Interviewer: The target is the phosphopantetheine attachment site from an unclassified Clostridium: MEPLRLLQEILSEYTDAAVTPSASLIEDLGLDSFLIVYFLTQAEERLGFQIDESEFETIVTIGDVLELAEKAKQS

The starting antibody Fv, with heavy (HC) and light (LC) chains each numbered sequentially, is: VH: QVQLQQSGPGLVKPSQTLSLTCTVAGGSISEPLYSWSWIRQPAGKGLEWIGRIIVPRIASYNPSLKSRVTISVDTSKNQFSLRLSSVTAEDTAVYYCAREERPTIKSSSGLDVWGKGTTVTVSS VL: AIRMTQSPSSLSASVGDRVTITCQASQDVRGMLNWYQQKPGKAPKLLIYVASNLQTGVPSRFSGSGFGTDFTFTISSLQPEDIATYYCQQDLYFLLTFGQGTKLEIK

The predicted pose of the binder on its target:
Amino acid sequence: MEPLRLLQEILSEYTDAAVTPSASLIEDLGLDSFLIVYFLTQAEERLGFQIDESEFETIVTIGDVLELAEKAKQS
Amino acid sequence: QVQLQQSGPGLVKPSQTLSLTCTVAGGSISEPLYSWSWIRQPAGKGLEWIGRIIVPRIASYNPSLKSRVTISVDTSKNQFSLRLSSVTAEDTAVYYCAREERPTIKSSSGLDVWGKGTTVTVSS
Amino acid sequence: AIRMTQSPSSLSASVGDRVTITCQASQDVRGMLNWYQQKPGKAPKLLIYVASNLQTGVPSRFSGSGFGTDFTFTISSLQPEDIATYYCQQDLYFLLTFGQGTKLEIK
């Protein structure tokens, strides 16, 4: 299954904005800090990867999440 | 009905590590719609957020403290803990633990439950 | 990090007065702004969440409003038990920040 499509499914009820790799979680998608953590927790579960503390702070856009998921997949 | 019970030493020597624990009573620390924060307040001063953990593995920290702070969870004891290393007199404060609830995905309740505070003095 | 600036830093008012405290965020926090009351020697208590919602058990004389960067907290008729320090706090971003506090005293 395509990772971006999974993220779009998770976010479908929180935002009317386009969920694209360039979209920022706060400024473009309108998420708040708690929704971002909820979203990232669901992304970890659905995509089967784990975000550590140092990676957490680098996340600004959907593309950042996709990059972390791809990196974990490639061990 | 949820209560936060704080424990840890009230006196710590400079350069040592401050360790505090907050036990969740009347609820589960593993609930996915909560965050668990540490906040401190020097005498006569305002509130300073130290950091929080949301879901057992995602933590965020105040940048001014990040190099010295760790927040961790022990689900078997229903506890979360603060470790602050290399303390100085500037770390003397009352330390609070607190919970934030989001009852639904679209709503938030702020820091709705607080521990009673632990007075920590950093002194020789 | 987002700075939260409260005004005034302190004030004195008489019982029955209308009291207004403002909070300004250094950038847009939408409606994600909470208000806390802290009485001397006690932990803070949540009064208002998401700008305008009263927490359960909080008297109706307390209210809040605002969106974006400018927020207002009001006590419609000050009571003696309202002596406290009041804090605003944003929760839009991962790094939570509190205002510096407003100390309220009764004349």

Designer: All structures and binding outcomes here are computed, with no experiment behind them.

Interviewer: Claim: HC I58F with LC D91S binds better than the starting design. Agree or disagree?

Designer: Agree, it is predicted to, and it becomes the reference. HC Ile58 rests against target Phe56, while the larger ring also reaches Val37 and Glu57. LC position 91 only grazes target Ser33 either way. Broader packing may help, but so may removing a negative charge near an acidic target.

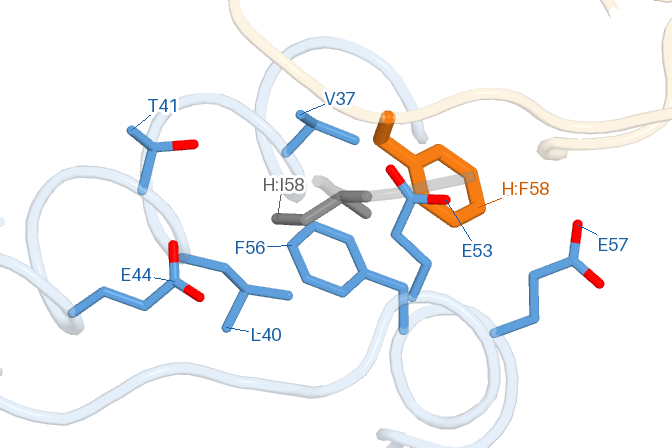
HC I58F near target Val37, Phe56 and Glu57, with the old side chain gray, the new one orange and target residues blue. Here and below, any dashes link polar atoms that lie close in one sampled model; a bond that most other predictions lack is treated as absent in the text.

Interviewer: Does the LC Y93F mutant hold the target more tightly?

Designer: Seemingly not; its predicted grip is similar, so the reference stands. Both rings lie against target Ile26, and the hydrogen bond to Ser33 comes from the binder's backbone, so the hydroxyl looks dispensable.

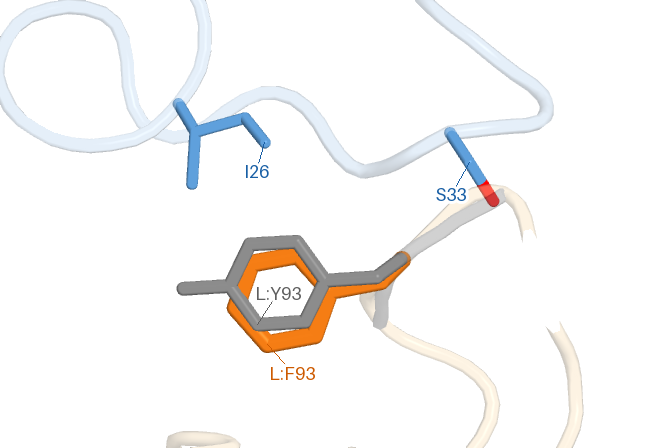
LC Y93F beside target Ile26 and Ser33.

Interviewer: Is binding impaired by HC A59T with LC L95H?

Designer: No, predicted binding is enhanced, and both edits stay. Neither old residue makes steady contact. LC His95 now packs against target Glu57 and hydrogen-bonds to it, as leucine's side chain cannot. HC Ser60 also bonds to Glu57, while HC Thr59 merely brushes that area. Polar partners for the glutamate plausibly explain the gain.

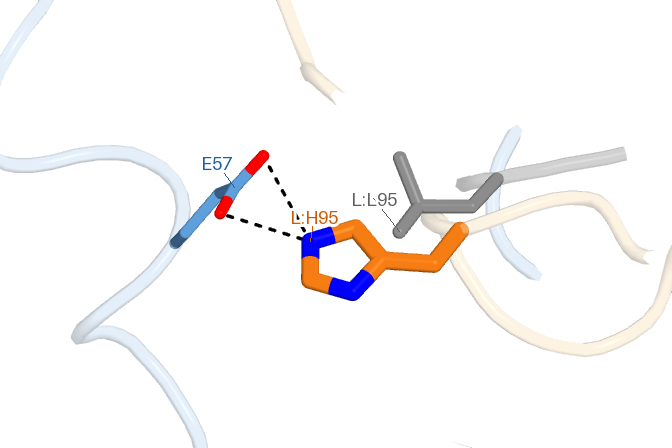
LC L95H beside target Glu57.

Interviewer: Claim: HC Y34L with LC M32Y beats the reference. Agree?

Designer: Agree, the prediction improves, making this the new reference. The contacts say little about why: HC position 34 still only skims target Phe34, and LC Tyr32 sits against target Asp32 as methionine does.

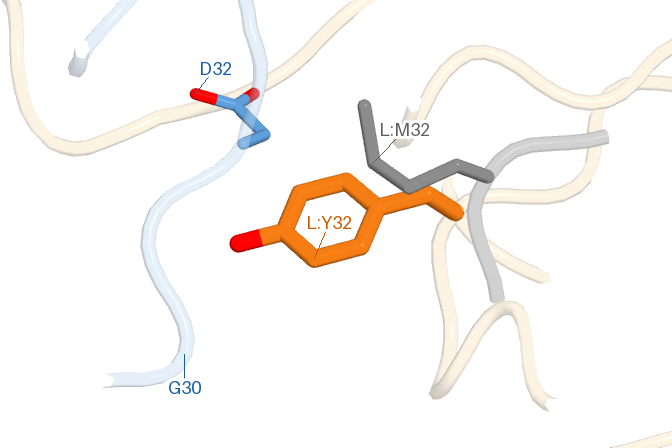
LC M32Y near target Gly30 and Asp32.

Interviewer: Does HC S35V with LC L92V tighten the hold?

Designer: Seemingly not; the modelled grip loosens, so neither stays. HC Val35 keeps serine's contact with target Phe34. LC Val92 retains leucine's packing on target Ile26 and Asp32 and the bond between its backbone and Ser33's, but loses a further hydrogen bond to Ser33. Either edit could be responsible.

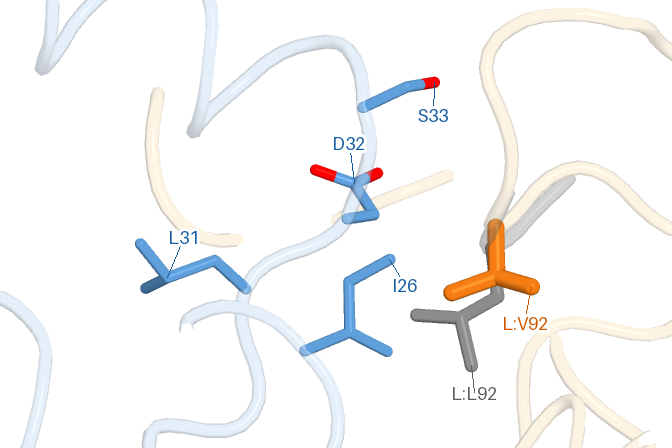
LC L92V near target Ile26, Asp32 and Ser33.

Interviewer: Is binding impaired by HC I105P?

Designer: Not at all; it is predicted to improve, and the reference takes the proline. Isoleucine touches target Tyr14, Phe34, Leu35 and Tyr38. Proline keeps only the tyrosines, but HC Leu33 now settles against Phe34 and Tyr38. Proline restricts the backbone, so it may hold the loop in a favorable shape.

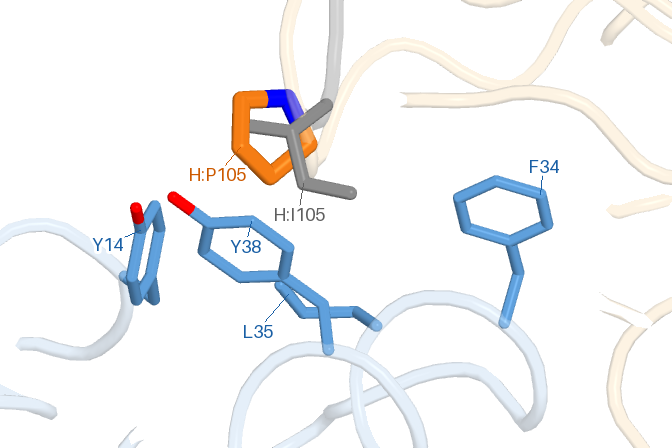
HC I105P among target Tyr14, Phe34, Leu35 and Tyr38.

Interviewer: Claim: combining HC P56L, LC Y32E and LC F94Y gives a better binder. Agree?

Designer: Agree, by the prediction, and all three carry forward. LC Tyr94 keeps phenylalanine's contacts with target Ser33 and Glu57 but trades Ile36 for Val37. HC position 56 has no steady contact before or after, yet its neighbors Val55 and Arg57 gain packing on target Val37, suggesting the loop resettles. LC Glu32 puts a like charge beside target Asp32, so it may be tolerated rather than helpful.

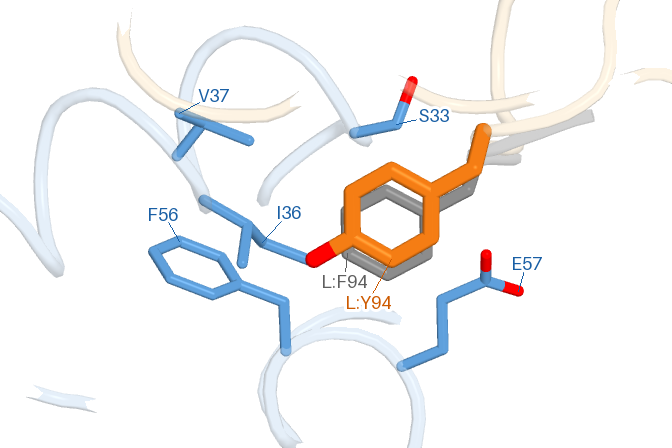
LC F94Y near target Ser33, Ile36, Val37 and Glu57.

Interviewer: Does the mutant with HC S35F and HC S60Y hold on more tightly?

Designer: No, its predicted grip is far weaker, and both edits are dropped. HC Phe35 still meets target Phe34, and HC Tyr60 reaches target Phe56, where serine only grazes Glu57. But HC Val55 and Arg57 lose Val37, and Arg57 also loses Phe56. The added bulk may displace that loop.

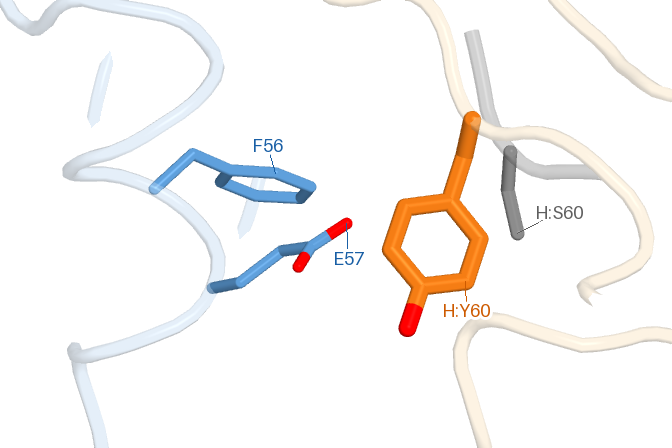
HC S60Y near target Phe56 and Glu57.

Interviewer: Is binding impaired by HC R57I with HC P105E?

Designer: Yes, severely in the prediction, so the reference stands. HC Arg57 lies along target Val37, Thr41 and Phe56, forms a salt bridge with Glu44 and hydrogen-bonds to the Ile51 backbone. Isoleucine keeps only Thr41. Meanwhile, HC Glu105 loses target Tyr38 and brings its negative charge near Glu13. Both changes look costly.

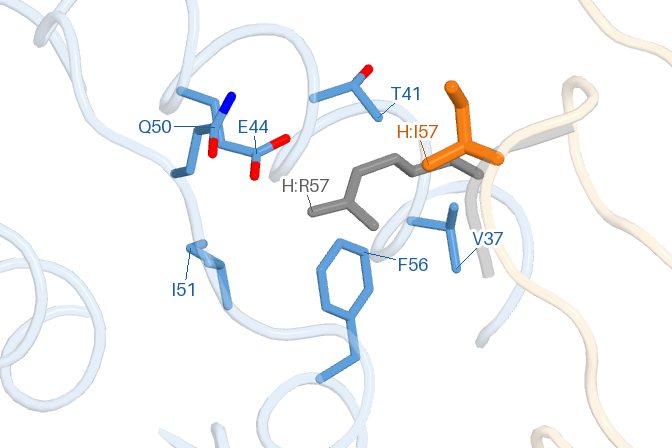
HC R57I near target Val37, Thr41, Glu44, Ile51 and Phe56.

Interviewer: Claim: HC R102Q outperforms the reference. Agree?

Designer: Disagree; it is predicted to bind worse, so arginine stays. Neutral glutamine still packs against target Phe34 but cannot keep the salt bridge to Asp32, and some contacts elsewhere slip too. With just this edit made, the lost charge is the likely cause.

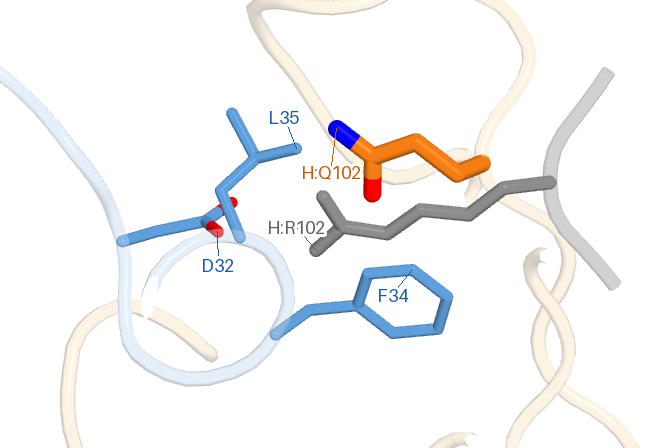
HC R102Q near target Asp32, Phe34 and Leu35.

Interviewer: Does HC L34N strengthen the hold?

Designer: Seemingly not; the computed grip stays similar, and leucine remains. Both side chains hardly reach target Phe34, which may be why a polar replacement matters little.

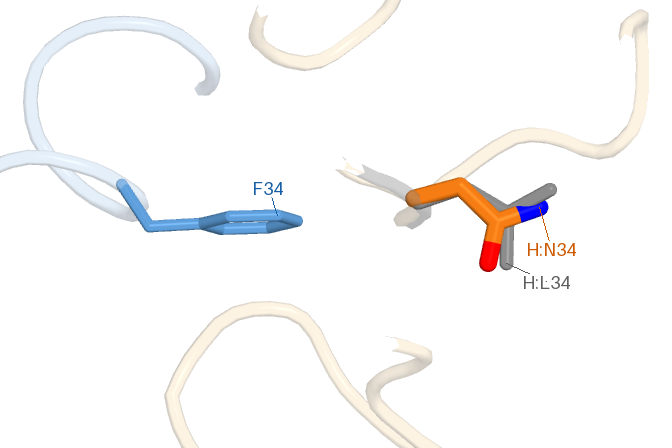
HC L34N beside target Phe34.

Interviewer: Is binding impaired by HC E100G with HC S108Y?

Designer: Yes, the model has it impaired, and neither is kept. Old and new residues alike only brush the target, position 100 at Phe34 and position 108 at Asp32. However, HC Pro105 loses target Tyr38 and HC Lys106 loses Leu35, suggesting an indirect effect on loop shape.

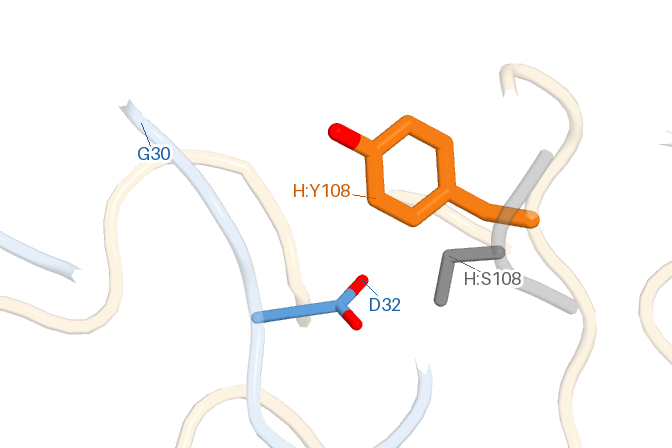
HC S108Y near target Gly30 and Asp32.

Interviewer: Claim: HC L33I, R57Y and R102H together improve on the reference. Agree?

Designer: Disagree; predicted binding is far worse, and all are discarded. HC Ile33 loses leucine's close fit against target Phe34 and Tyr38. HC Tyr57 hydrogen-bonds to target Glu44 but gives up the salt bridge, the Ile51 backbone bond and Val37. HC His102 loses the bridge to target Asp32. These losses may add up.

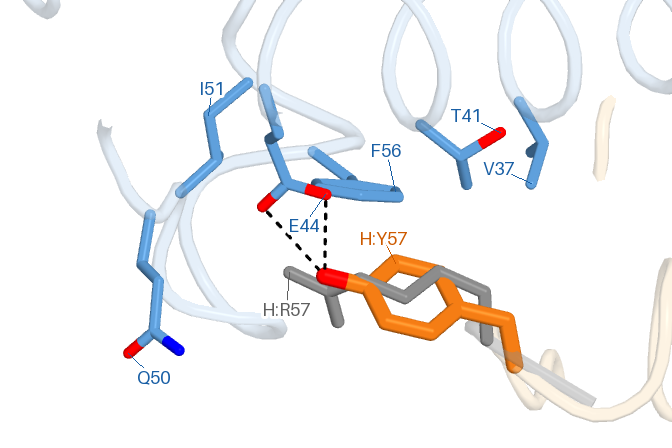
HC R57Y near target Val37, Thr41, Glu44, Ile51 and Phe56.

Interviewer: Does HC L34F with HC R102F grip more tightly?

Designer: Seemingly not; the predicted hold loosens, leaving the reference unchanged. The ring at HC position 34 remains marginal to the interface. HC Phe102 packs against target Phe34, as arginine already does, without pairing with Asp32. That again suggests the charge matters.

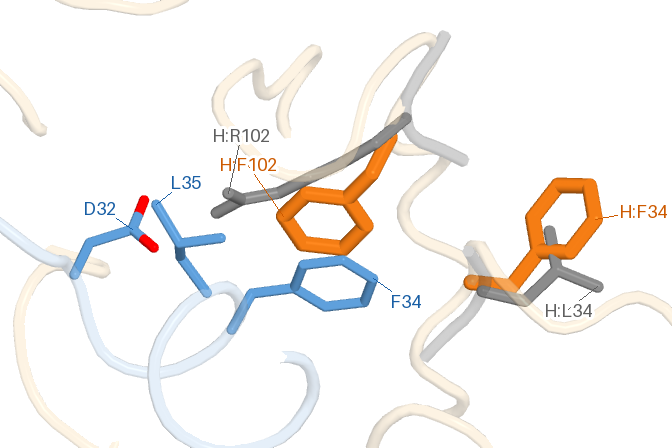
HC R102F and L34F near target Asp32, Phe34 and Leu35.

Interviewer: Is binding impaired by LC R30M?

Designer: No, predicted binding is preserved, though without a gain arginine stays. It hydrogen-bonds to the target backbone at Ile26, Gly30 and Leu31, whereas methionine just packs against Ile26. That packing may compensate, or the bonds may add little over bonding to water.

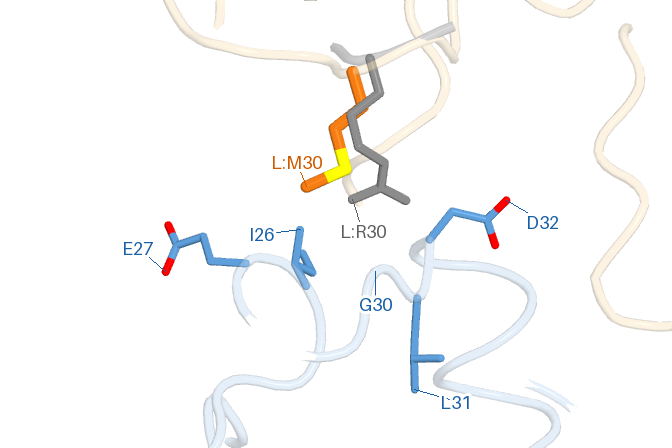
LC R30M near target Ile26, Gly30 and Leu31.

Interviewer: Claim: HC S35I with LC Y93H is a better binder. Agree?

Designer: Disagree; it is expected to bind worse, and neither carries forward. HC Ile35 still touches target Phe34, and LC His93 keeps tyrosine's contacts with Ile26 and Ser33, though LC Leu92 slips off Ile26. Every mutant enlarging HC Ser35 fares worse, hinting at limited room, but each carries another edit.

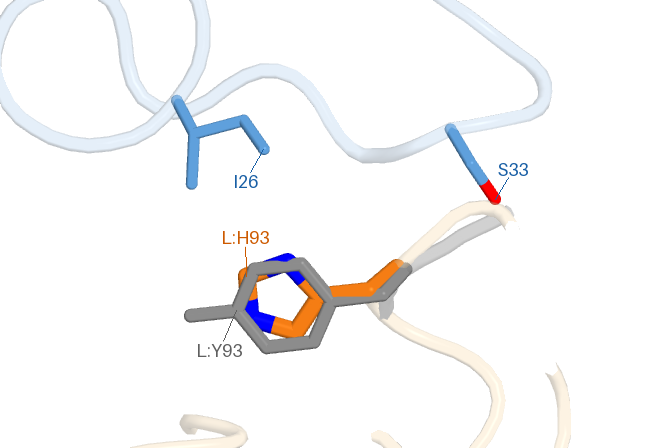
LC Y93H beside target Ile26 and Ser33.

Interviewer: Does the HC V55L mutant hold on more tightly?

Designer: Seemingly not; its modelled grip is similar, so valine stays. Leucine keeps target Phe34 and Val37 and extends to Tyr38, but the extra contact brings no evident benefit.

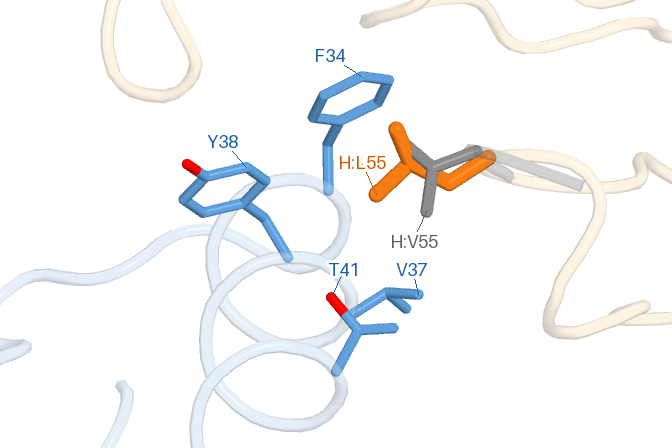
HC V55L near target Phe34, Val37 and Tyr38.

Interviewer: Which design is best overall?

Designer: The reference formed by adding HC P56L, LC Y32E and LC F94Y. It also carries HC Y34L, I58F, A59T and I105P, and LC D91S and L95H. It is predicted to bind far better than the start, with a confidently modelled interface.

Its sequence is: VH: QVQLQQSGPGLVKPSQTLSLTCTVAGGSISEPLLSWSWIRQPAGKGLEWIGRIIVLRFTSYNPSLKSRVTISVDTSKNQFSLRLSSVTAEDTAVYYCAREERPTPKSSSGLDVWGKGTTVTVSS VL: AIRMTQSPSSLSASVGDRVTITCQASQDVRGELNWYQQKPGKAPKLLIYVASNLQTGVPSRFSGSGFGTDFTFTISSLQPEDIATYYCQQSLYYHLTFGQGTKLEIK

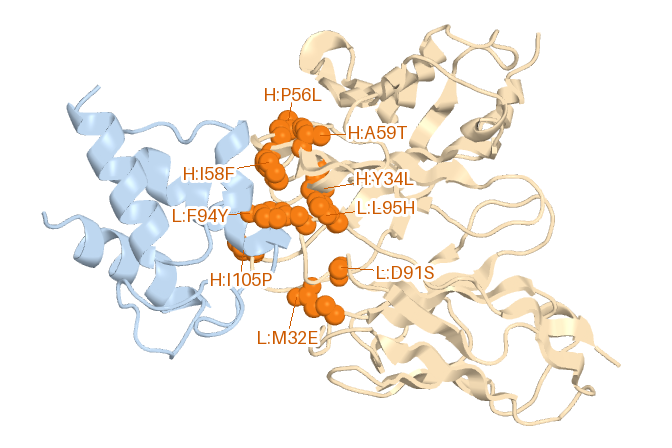
The final complex, with the target pale blue, the binder pale orange and side chains differing from the start as orange spheres.

Interviewer: What does this target want from a binder?

Designer: The predictions favor nonpolar cover for its helical surface, with positive or polar partners for the surrounding acids. HC Leu33, Ile54 and Val55 cover the patch formed by target Phe34, Val37 and Tyr38. An aromatic HC Phe58 spans target Val37 and Phe56, and rigid HC Pro105 meets Tyr14 and Tyr38.

They favor arginine at HC 102 for target Asp32 and, on less direct evidence, at HC 57 for Glu44, with LC His95 bonding to Glu57. LC Leu92 and a tyrosine or phenylalanine at LC 93 pack against target Ile26 while their backbones engage Ser33. HC 34 and LC 30 accept different chemistry.

They disfavor losing those salt bridges and, more tentatively because the edits come in combination, enlarging HC Ser35 or Ser60, shortening LC Leu92, placing an acid at HC 105, or altering HC Glu100 and Ser108.